Designing a nanobody against a Deltaproteobacteria antibiotic biosynthesis monooxygenase

How does a binder grip a surface that mixes exposed backbone, oily side chains and positive charge? This site on the antibiotic biosynthesis monooxygenase of a Deltaproteobacteria bacterium presents all three, across strands, helices and a tryptophan-bearing loop. Covering nonpolar surface is generally favorable, but polar groups that lose their water need new partners.

Target sequence: MPATYRAWPPWCQHRRQDGPRGRPGEASMIVIAGSVAARPERREEAIRVARTMAAATRAEAGCVTYRFSADLDDPNTLLIFEEWESEEALARHFQSPHMAAFRQALPGLLAGVPALKRYGVASATAM

Starting nanobody: QVQLVESGGGLVQAGGSLRLSCTASGYSVSKARMAWYRQAPGKERELVAAIRIDGSTNYADSVKGRFTISRDNTKNTVSLQMDSLKPEDTAVYYCNAAVEVFGDGQALEFWGQGTQVTVSS

Predicted complex (target, then binder):
Amino acid sequence: MPATYRAWPPWCQHRRQDGPRGRPGEASMIVIAGSVAARPERREEAIRVARTMAAATRAEAGCVTYRFSADLDDPNTLLIFEEWESEEALARHFQSPHMAAFRQALPGLLAGVPALKRYGVASATAM
Amino acid sequence: QVQLVESGGGLVQAGGSLRLSCTASGYSVSKARMAWYRQAPGKERELVAAIRIDGSTNYADSVKGRFTISRDNTKNTVSLQMDSLKPEDTAVYYCNAAVEVFGDGQALEFWGQGTQVTVSS
């Protein structure tokens, strides 16, 4: 039975949401960055799935950047970089149909569990 | 890669016992919610037992008191001790790992291939 990503029983049962981190109602920018290893034999499909997800996500209100990249030293490692205008935009993203489809497609393609971090952004200025 | 491999299934008479084992590789069972599901022919897959990261457990009403889930972080295994087996326990039993990855209240699930348990009357 291949791995699946599901809207399985609320993961929230095991982990409550912390209260607001930044100021309530503030549109603090959020960065999400991380990596995951794709199964080598499924790498091309993983890339197609990632491209489909990225295209849909970039069309969302409040999505500033949504990018997958391949690691130069290990082409089976995929990197993700996301910028979101606010917590609210990210919350809507998590409820989107393309996010649900992505969760279902992803597990069979991975060699490991994604390693992601969420960063609160104090400032961002173009160079 | 993440793999879950079940063992310990087989044929047993009603009232007997079996111990299922699930060995994980590519991920630590201590960092996932581990569970056993089962699926009988023509029926939906159903949760049998789960053990959360904090060690708390949950059981289907139909197996409570008869089945015990446990985790061995040293061997990276999850086990299901099944006592007082009944013919209605006959099913394919699947090991499951659920991992929260995106912080979105949803889980990334990994499944084993399943092991057959047959309880004869």
């Amino acid at each position: 039975m291949p791995a699946t990503y599901r809207a399985w029983p609320p993961w929230c049962q095991h982990r409550r949401q912390d209260g607001p981190r930044g100021r309530p109602g503030e549109a603090s920018m959020i960065v999400i960055a991380g990596s995951v290893a794709a199964r080598p034999e499924r790498r091309e499909e993983a890339i197609r799935v990632a491209r489909t997800m990225a295209a849909a996500t970039r069309a969302e209100a409040g999505c500033v950047t949504y990018r997958f990249s391949a690691d130069l030293d290990d082409p089976n490692t995929l990197l993700i970089f996301e910028e979101w205008e606010s917590e609210e935009a990210l919350a809507r993203h998590f409820q989107s149909p393309h996010m649900a489809a992505f969760r279902q497609a992803l597990p069979g393609l991975l060699a490991g569990v994604p390693a992601l971090k969420r960063y609160g952004v104090a400032s961002a200025t173009a160079m | 890669q993440v793999q879950l491999v079940e063992s310990g299934g087989g044929l047993v008479q009603a009232g007997g016992s079996l111990r299922l084992s699930c060995t994980a590789s590519g991920y630590s069972v201590s960092k996932a919610r581990m569970a056993w599901y089962r699926q009988a022919p023509g029926k939906e897959r159903e949760l049998v037992a789960a053990i959360r990261i904090d060690g708390s457990t949950n059981y289907a009403d139909s197996v409570k008191g008869r089945f015990t889930i446990s985790r061995d972080n040293t061997k990276n295994t999850v086990s299901l001790q099944m006592d007082s087996l009944k013919p209605e326990d006959t099913a394919v039993y699947y090991c499951n790992a659920a991992v929260e990855v995106f912080g979105d209240g949803q889980a990334l699930e990994f499944w084993g291939q399943g092991t057959q348990v047959t309880v004869s009357s």

Every structure and outcome here is a model's prediction, and none comes from experiment. Residues are numbered sequentially along each chain, without an antibody numbering scheme.

At the start, the binder's CDR3 loop runs along a target strand, its Ala107 and Glu109 pairing backbone to backbone with target Arg6 and Thr4. Each variant makes substitutions in the template, the best nanobody so far.

1. What happens when Q106F puts an aromatic ring in CDR3? Result: predicted binding is greatly improved. Binder Gln106 lies against target Ala7 and Arg103; Phe106 keeps both and adds target Arg6, while binder Leu47 gains contact with target Trp11. The flat ring probably covers this surface better than a polar amide does. This variant becomes the template.

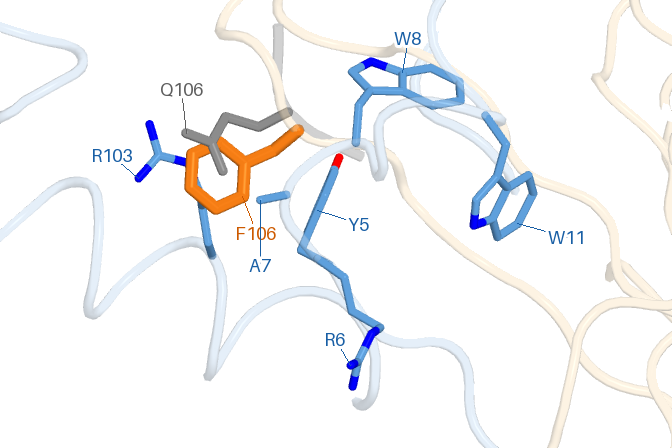
Q106F near target Arg6, Ala7 and Arg103, with the old side chain gray, the new one orange and target residues blue. Throughout, dashed lines are the polar contacts of just the one model drawn; some don't hold up in repeat predictions, and the text doesn't count them.

2. How does R33Q in CDR1 fare together with V99N in CDR3? Result: the variant scores below the template. Binder Arg33 touches target Cys12, and Gln33 reaches target Trp8 and Trp11 as well. However, binder Val99 rests on target Val113, whereas Asn99 only grazes target Trp8. Losing that nonpolar pairing may outweigh the additions, though neither substitution is tested alone.

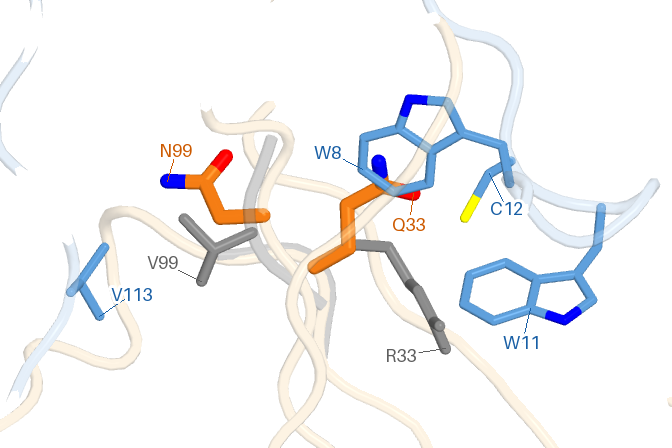
R33Q and V99N with target Trp8, Trp11, Cys12 and Val113.

3. What about A107I with E109R, at the strand-pairing positions? Result: a large predicted loss. In the template, binder Ala107 sits against target Trp8, and binder Glu109 forms a salt bridge with target Arg6. The variant cannot be placed reliably, so its contacts are unknown. Charge repulsion and crowding by isoleucine are both plausible causes.

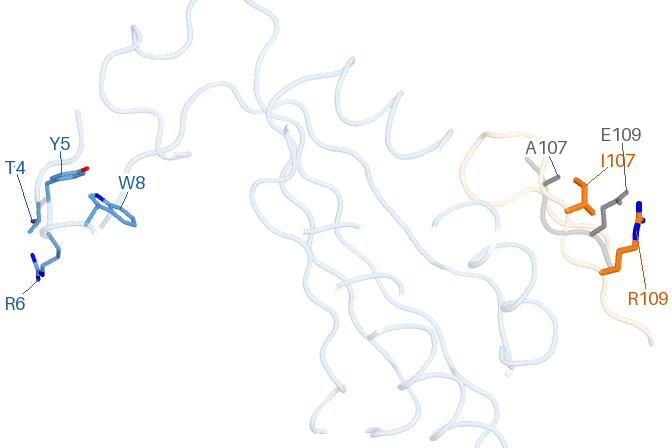
A107I and E109R with target Thr4, Arg6 and Trp8.

4. What do the neighboring CDR3 substitutions G105R and F106L do? Result: they are predicted to diminish binding sharply. Binder Gly105 makes a backbone hydrogen bond with target Trp8 in the template, but no dependable arrangement emerges for the variant. The loop may need glycine's flexibility, the ring of Phe106, or both.

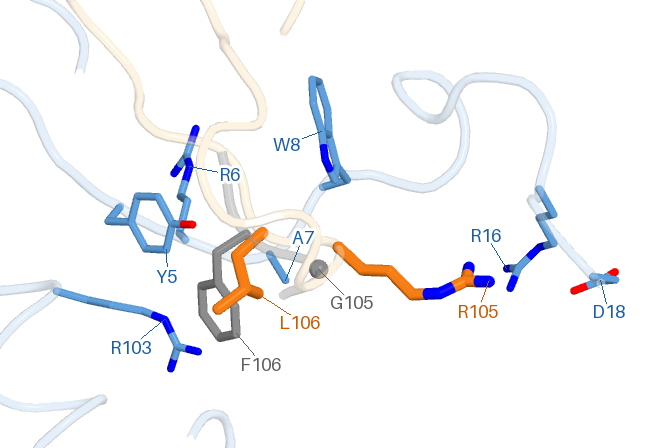
G105R and F106L with target Arg6, Ala7, Trp8 and Arg103.

5. How does the pair F106M and E109L compare? Result: this is a much poorer predicted binder. It gives up the ring beside target Ala7 and Arg103 and the acid facing target Arg6, and its position on the target is uncertain. Hydrophobicity alone apparently cannot replace both.

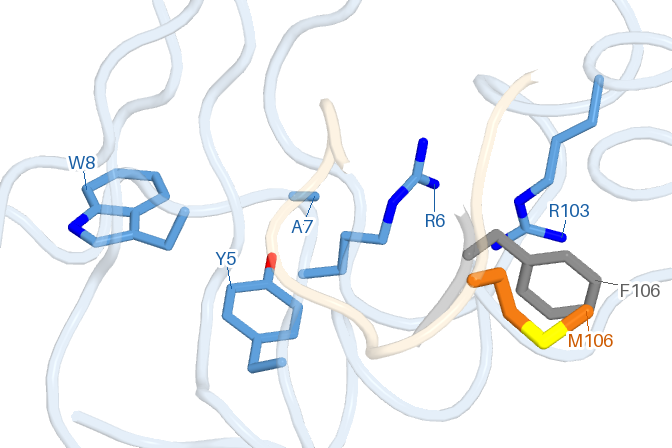
F106M with target Arg6, Ala7 and Arg103.

6. What follows from enlarging CDR3 side chains with V99L and E109F? Result: predicted binding is greatly reduced. Binder Leu99 touches target Val113 as valine does. Binder Phe109 keeps the backbone bond to target Thr4 and lies against target Arg6, but cannot form the salt bridge. That points toward the missing charge, although leucine may contribute.

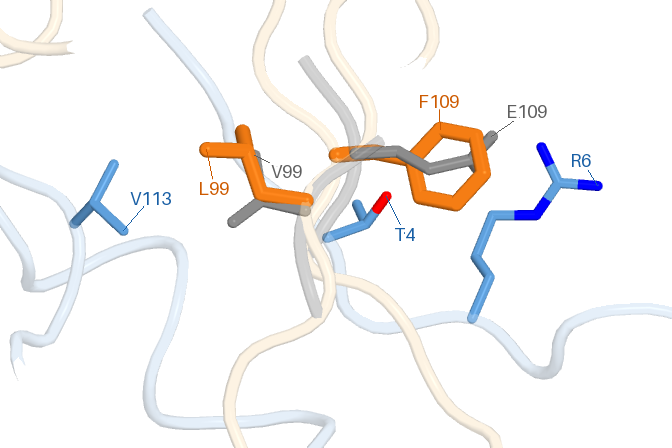
V99L and E109F with target Thr4, Arg6 and Val113.

7. What does E109Q do by itself? Result: it scores far below the template. Glutamine has nearly the shape of glutamate without its charge, yet the model no longer settles on a trustworthy complex. This isolated substitution suggests that the salt bridge to target Arg6 anchors the binder.

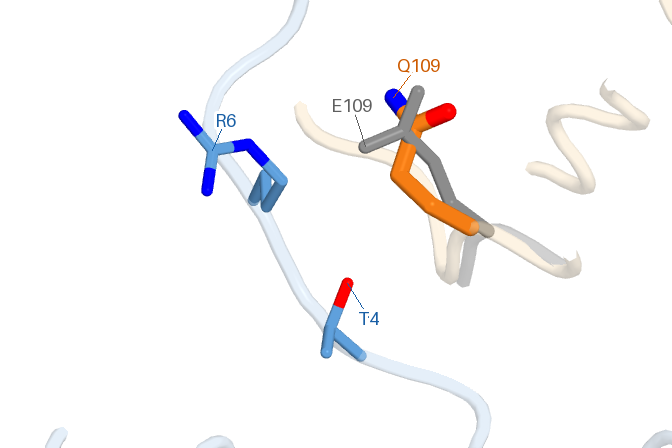
E109Q laid onto the earlier design's pose, beside target Thr4 and Arg6.

8. Does a larger ring in CDR3, F102W, make a difference? Result: predicted binding is essentially unchanged. Binder Phe102 sits among target Tyr5, Phe94, Met99, Phe102, Leu106 and Leu116, and tryptophan retains all but Leu106. This hydrophobic patch seems to accept the bulk without rewarding it, and the template stays.

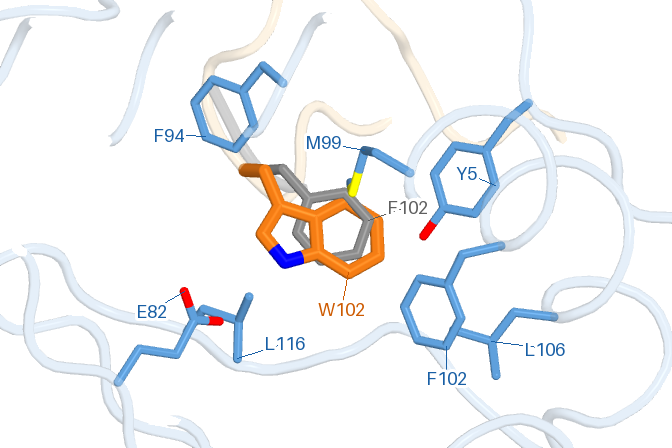
F102W among target Tyr5, Phe94, Met99, Phe102, Leu106 and Leu116.

9. What if E100L and E109I turn CDR3 acids into hydrocarbons? Result: a predicted loss. Binder position 100 still touches target Trp8, and binder Ile109 keeps the backbone bond to target Thr4, but simple contact replaces the salt bridge to target Arg6. A hydrogen bond from binder Arg52 to target Trp11 is among the other losses. The charge at 109 is again suspect; the contacts do not explain why this loss is milder than with E109Q.

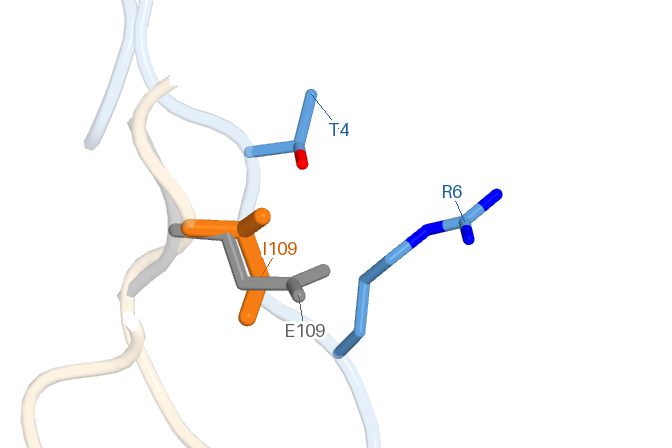
E109I beside target Thr4 and Arg6.

10. What does a hydroxyl add at the end of CDR3, through F110Y? Result: the variant scores about level with the template, which is retained. Either ring rests on target Ala3 and Val113, and the hydroxyl finds no evident partner. Binder Val101 and Phe102 shed some contacts at no apparent cost.

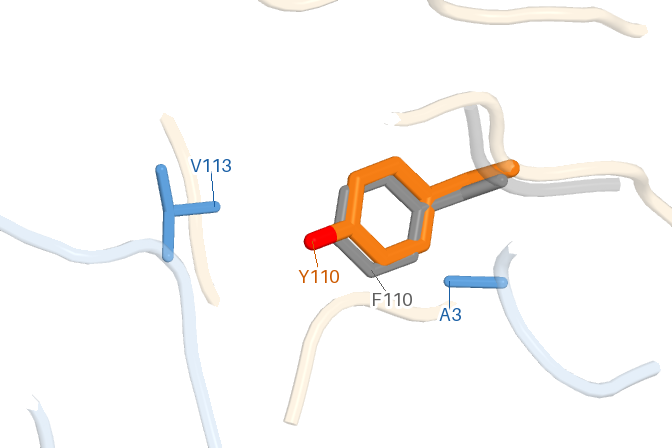
F110Y beside target Ala3 and Val113.

11. What happens when F102N puts a small polar side chain at the hydrophobic patch? Result: predicted binding is about the same. Of the broad surface that binder Phe102 covers, Asn102 touches only target Phe94, while binder Glu109 gains contact with target Arg6. Extensive contact evidently need not make a residue essential. The template keeps phenylalanine.

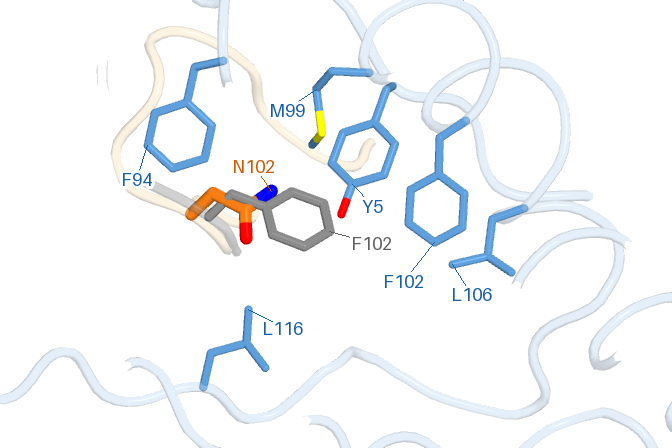
F102N with target Tyr5, Phe94, Met99 and Leu116.

12. How does A107L fare alone? Result: it is a poorer predicted binder. Like alanine, leucine bonds through its backbone to target Arg6 and touches target Trp8. Nearby, binder Gly105 gains a hydrogen bond to that tryptophan, while binder Ala98 loses contact with it. The added bulk may disturb the fit around the ring.

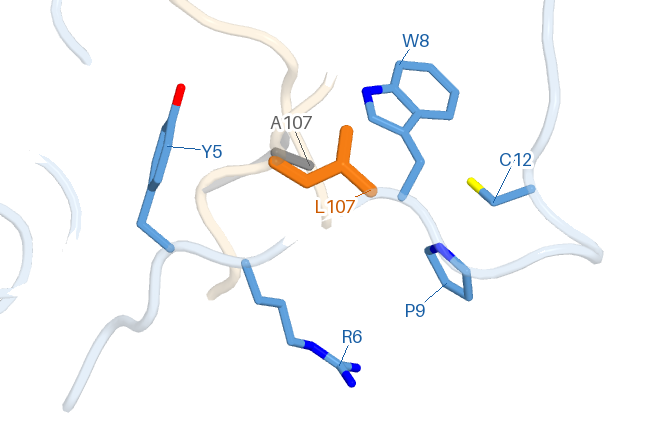
A107L with target Arg6, Trp8 and Pro9.

13. What comes of V101T, which swaps a CDR3 methyl for a hydroxyl? Result: a predicted gain. Binder Val101 touches target Tyr5 and Pro114; threonine keeps the proline contact and hydrogen-bonds to the tyrosine. Binder Leu108 also reaches target Thr4. Adding a polar bond while preserving the branched shape probably explains the gain, and this variant becomes the template.

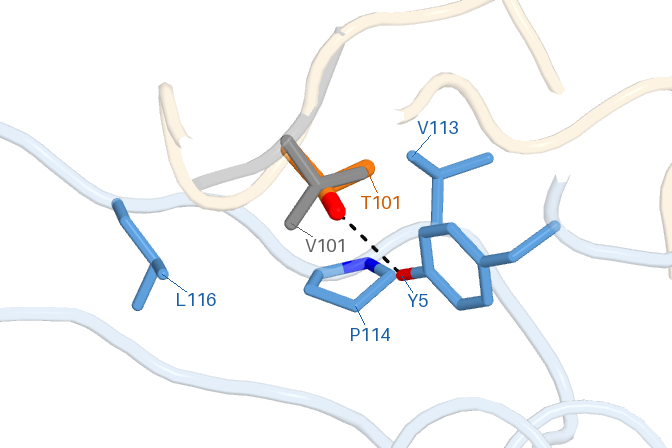
V101T with target Tyr5 and Pro114.

14. Do the charge-preserving substitutions R52K in CDR2 and E100D in CDR3 matter? Result: together they are predicted to boost binding. Binder Arg52 touches target Trp11; Lys52 also hydrogen-bonds to its backbone and reaches target Cys12. Binder Asp100 stays against target Trp8, which gains a backbone hydrogen bond from binder Phe106, and binder Asn58 meets target Trp11. The target loop seems better seated, though neither substitution can be credited alone. Both enter the template.

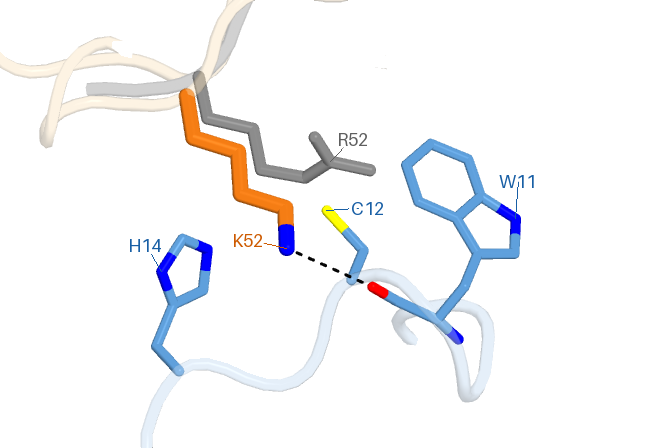
R52K with target Trp11, Cys12 and His14.

15. How does E109Q behave in this updated template? Result: predicted binding is again greatly reduced. The acid that pairs with target Arg6 is gone, and the variant has no reliable placement. The gains elsewhere apparently cannot compensate.

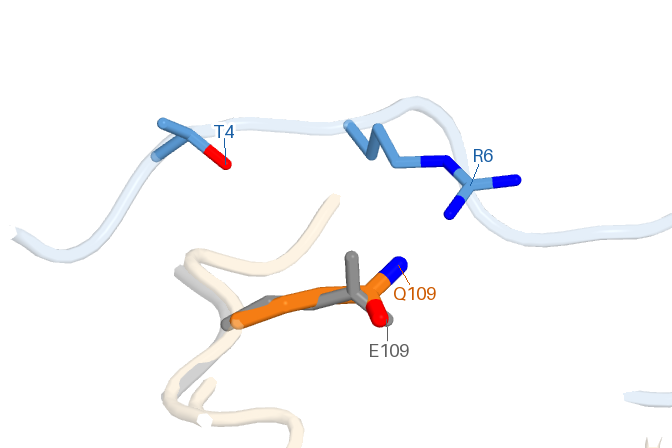
E109Q overlaid on the earlier design's pose, with target Thr4 and Arg6.

16. What about D104I, where CDR3 meets the target's helices? Result: a large predicted loss. Binder Asp104 touches target Phe94 and forms a salt bridge with target Arg103, whereas the variant's binding mode is unresolved. Losing the charge pair is a likely cause, though branched isoleucine could also distort the loop.

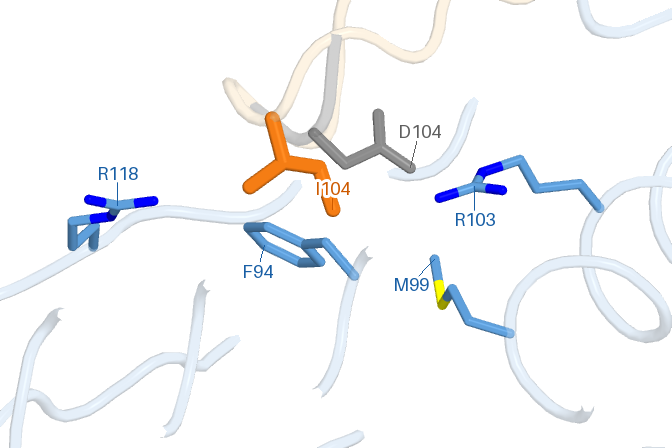
D104I laid onto the earlier design's pose, near target Phe94 and Arg103.

17. What does A98Y do at the base of CDR3? Result: it scores far below the template. Binder Ala98 touches target Trp8, and tyrosine extends to target Arg6 and Pro9 too. Meanwhile, binder Lys52 and Asn58 lose their packing against target Trp11, and binder Val99 leaves target Val113. The large ring may push neighboring surfaces apart.

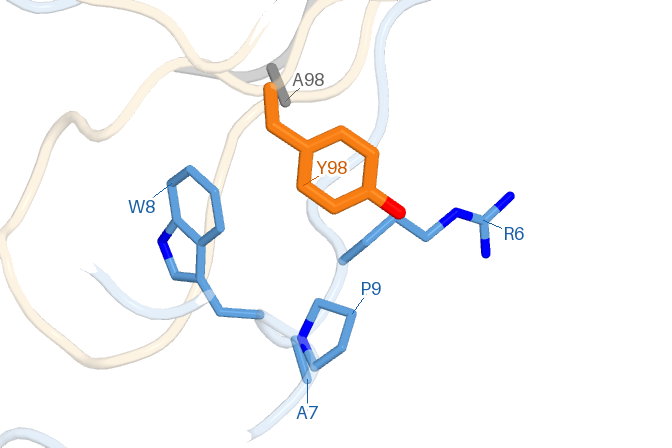
A98Y with target Arg6, Trp8 and Pro9.

The best design is variant 14, which carries R52K, E100D, V101T and Q106F. It scores far above the starting nanobody, and its interface is predicted with confidence.

Final sequence: QVQLVESGGGLVQAGGSLRLSCTASGYSVSKARMAWYRQAPGKERELVAAIKIDGSTNYADSVKGRFTISRDNTKNTVSLQMDSLKPEDTAVYYCNAAVDTFGDGFALEFWGQGTQVTVSS

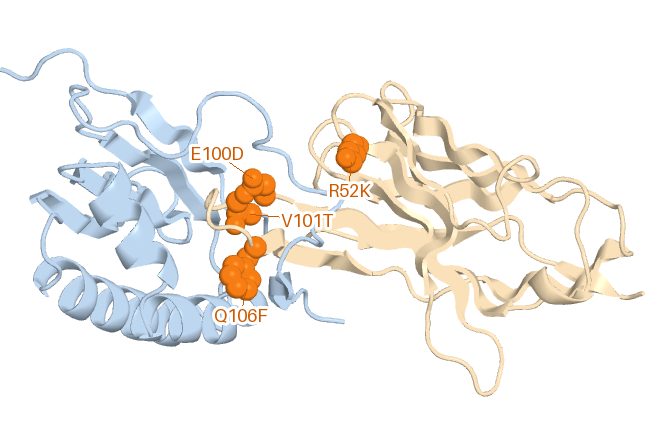
The final complex, with the target pale blue, the binder pale orange and side chains that differ from the start as orange spheres.

What, then, does this target want? The predictions favor a CDR3 that pairs with the target's strand through the backbone of binder positions 107 and 109, with acids at 109 and 104 facing target Arg6 and Arg103. On the binder, they also favor an aromatic ring at 106, threonine at 101 to hydrogen-bond with target Tyr5, and Lys52 together with Asp100 along the target's tryptophan loop. Binder position 102 tolerates very different side chains, and 110 accepts phenylalanine or tyrosine.

The predictions disfavor removing either salt-bridging acid or enlarging binder Ala98 or Ala107 beside target Trp8. Keeping binder Arg33, Val99 and Gly105 also looks prudent, although that evidence comes only from paired substitutions.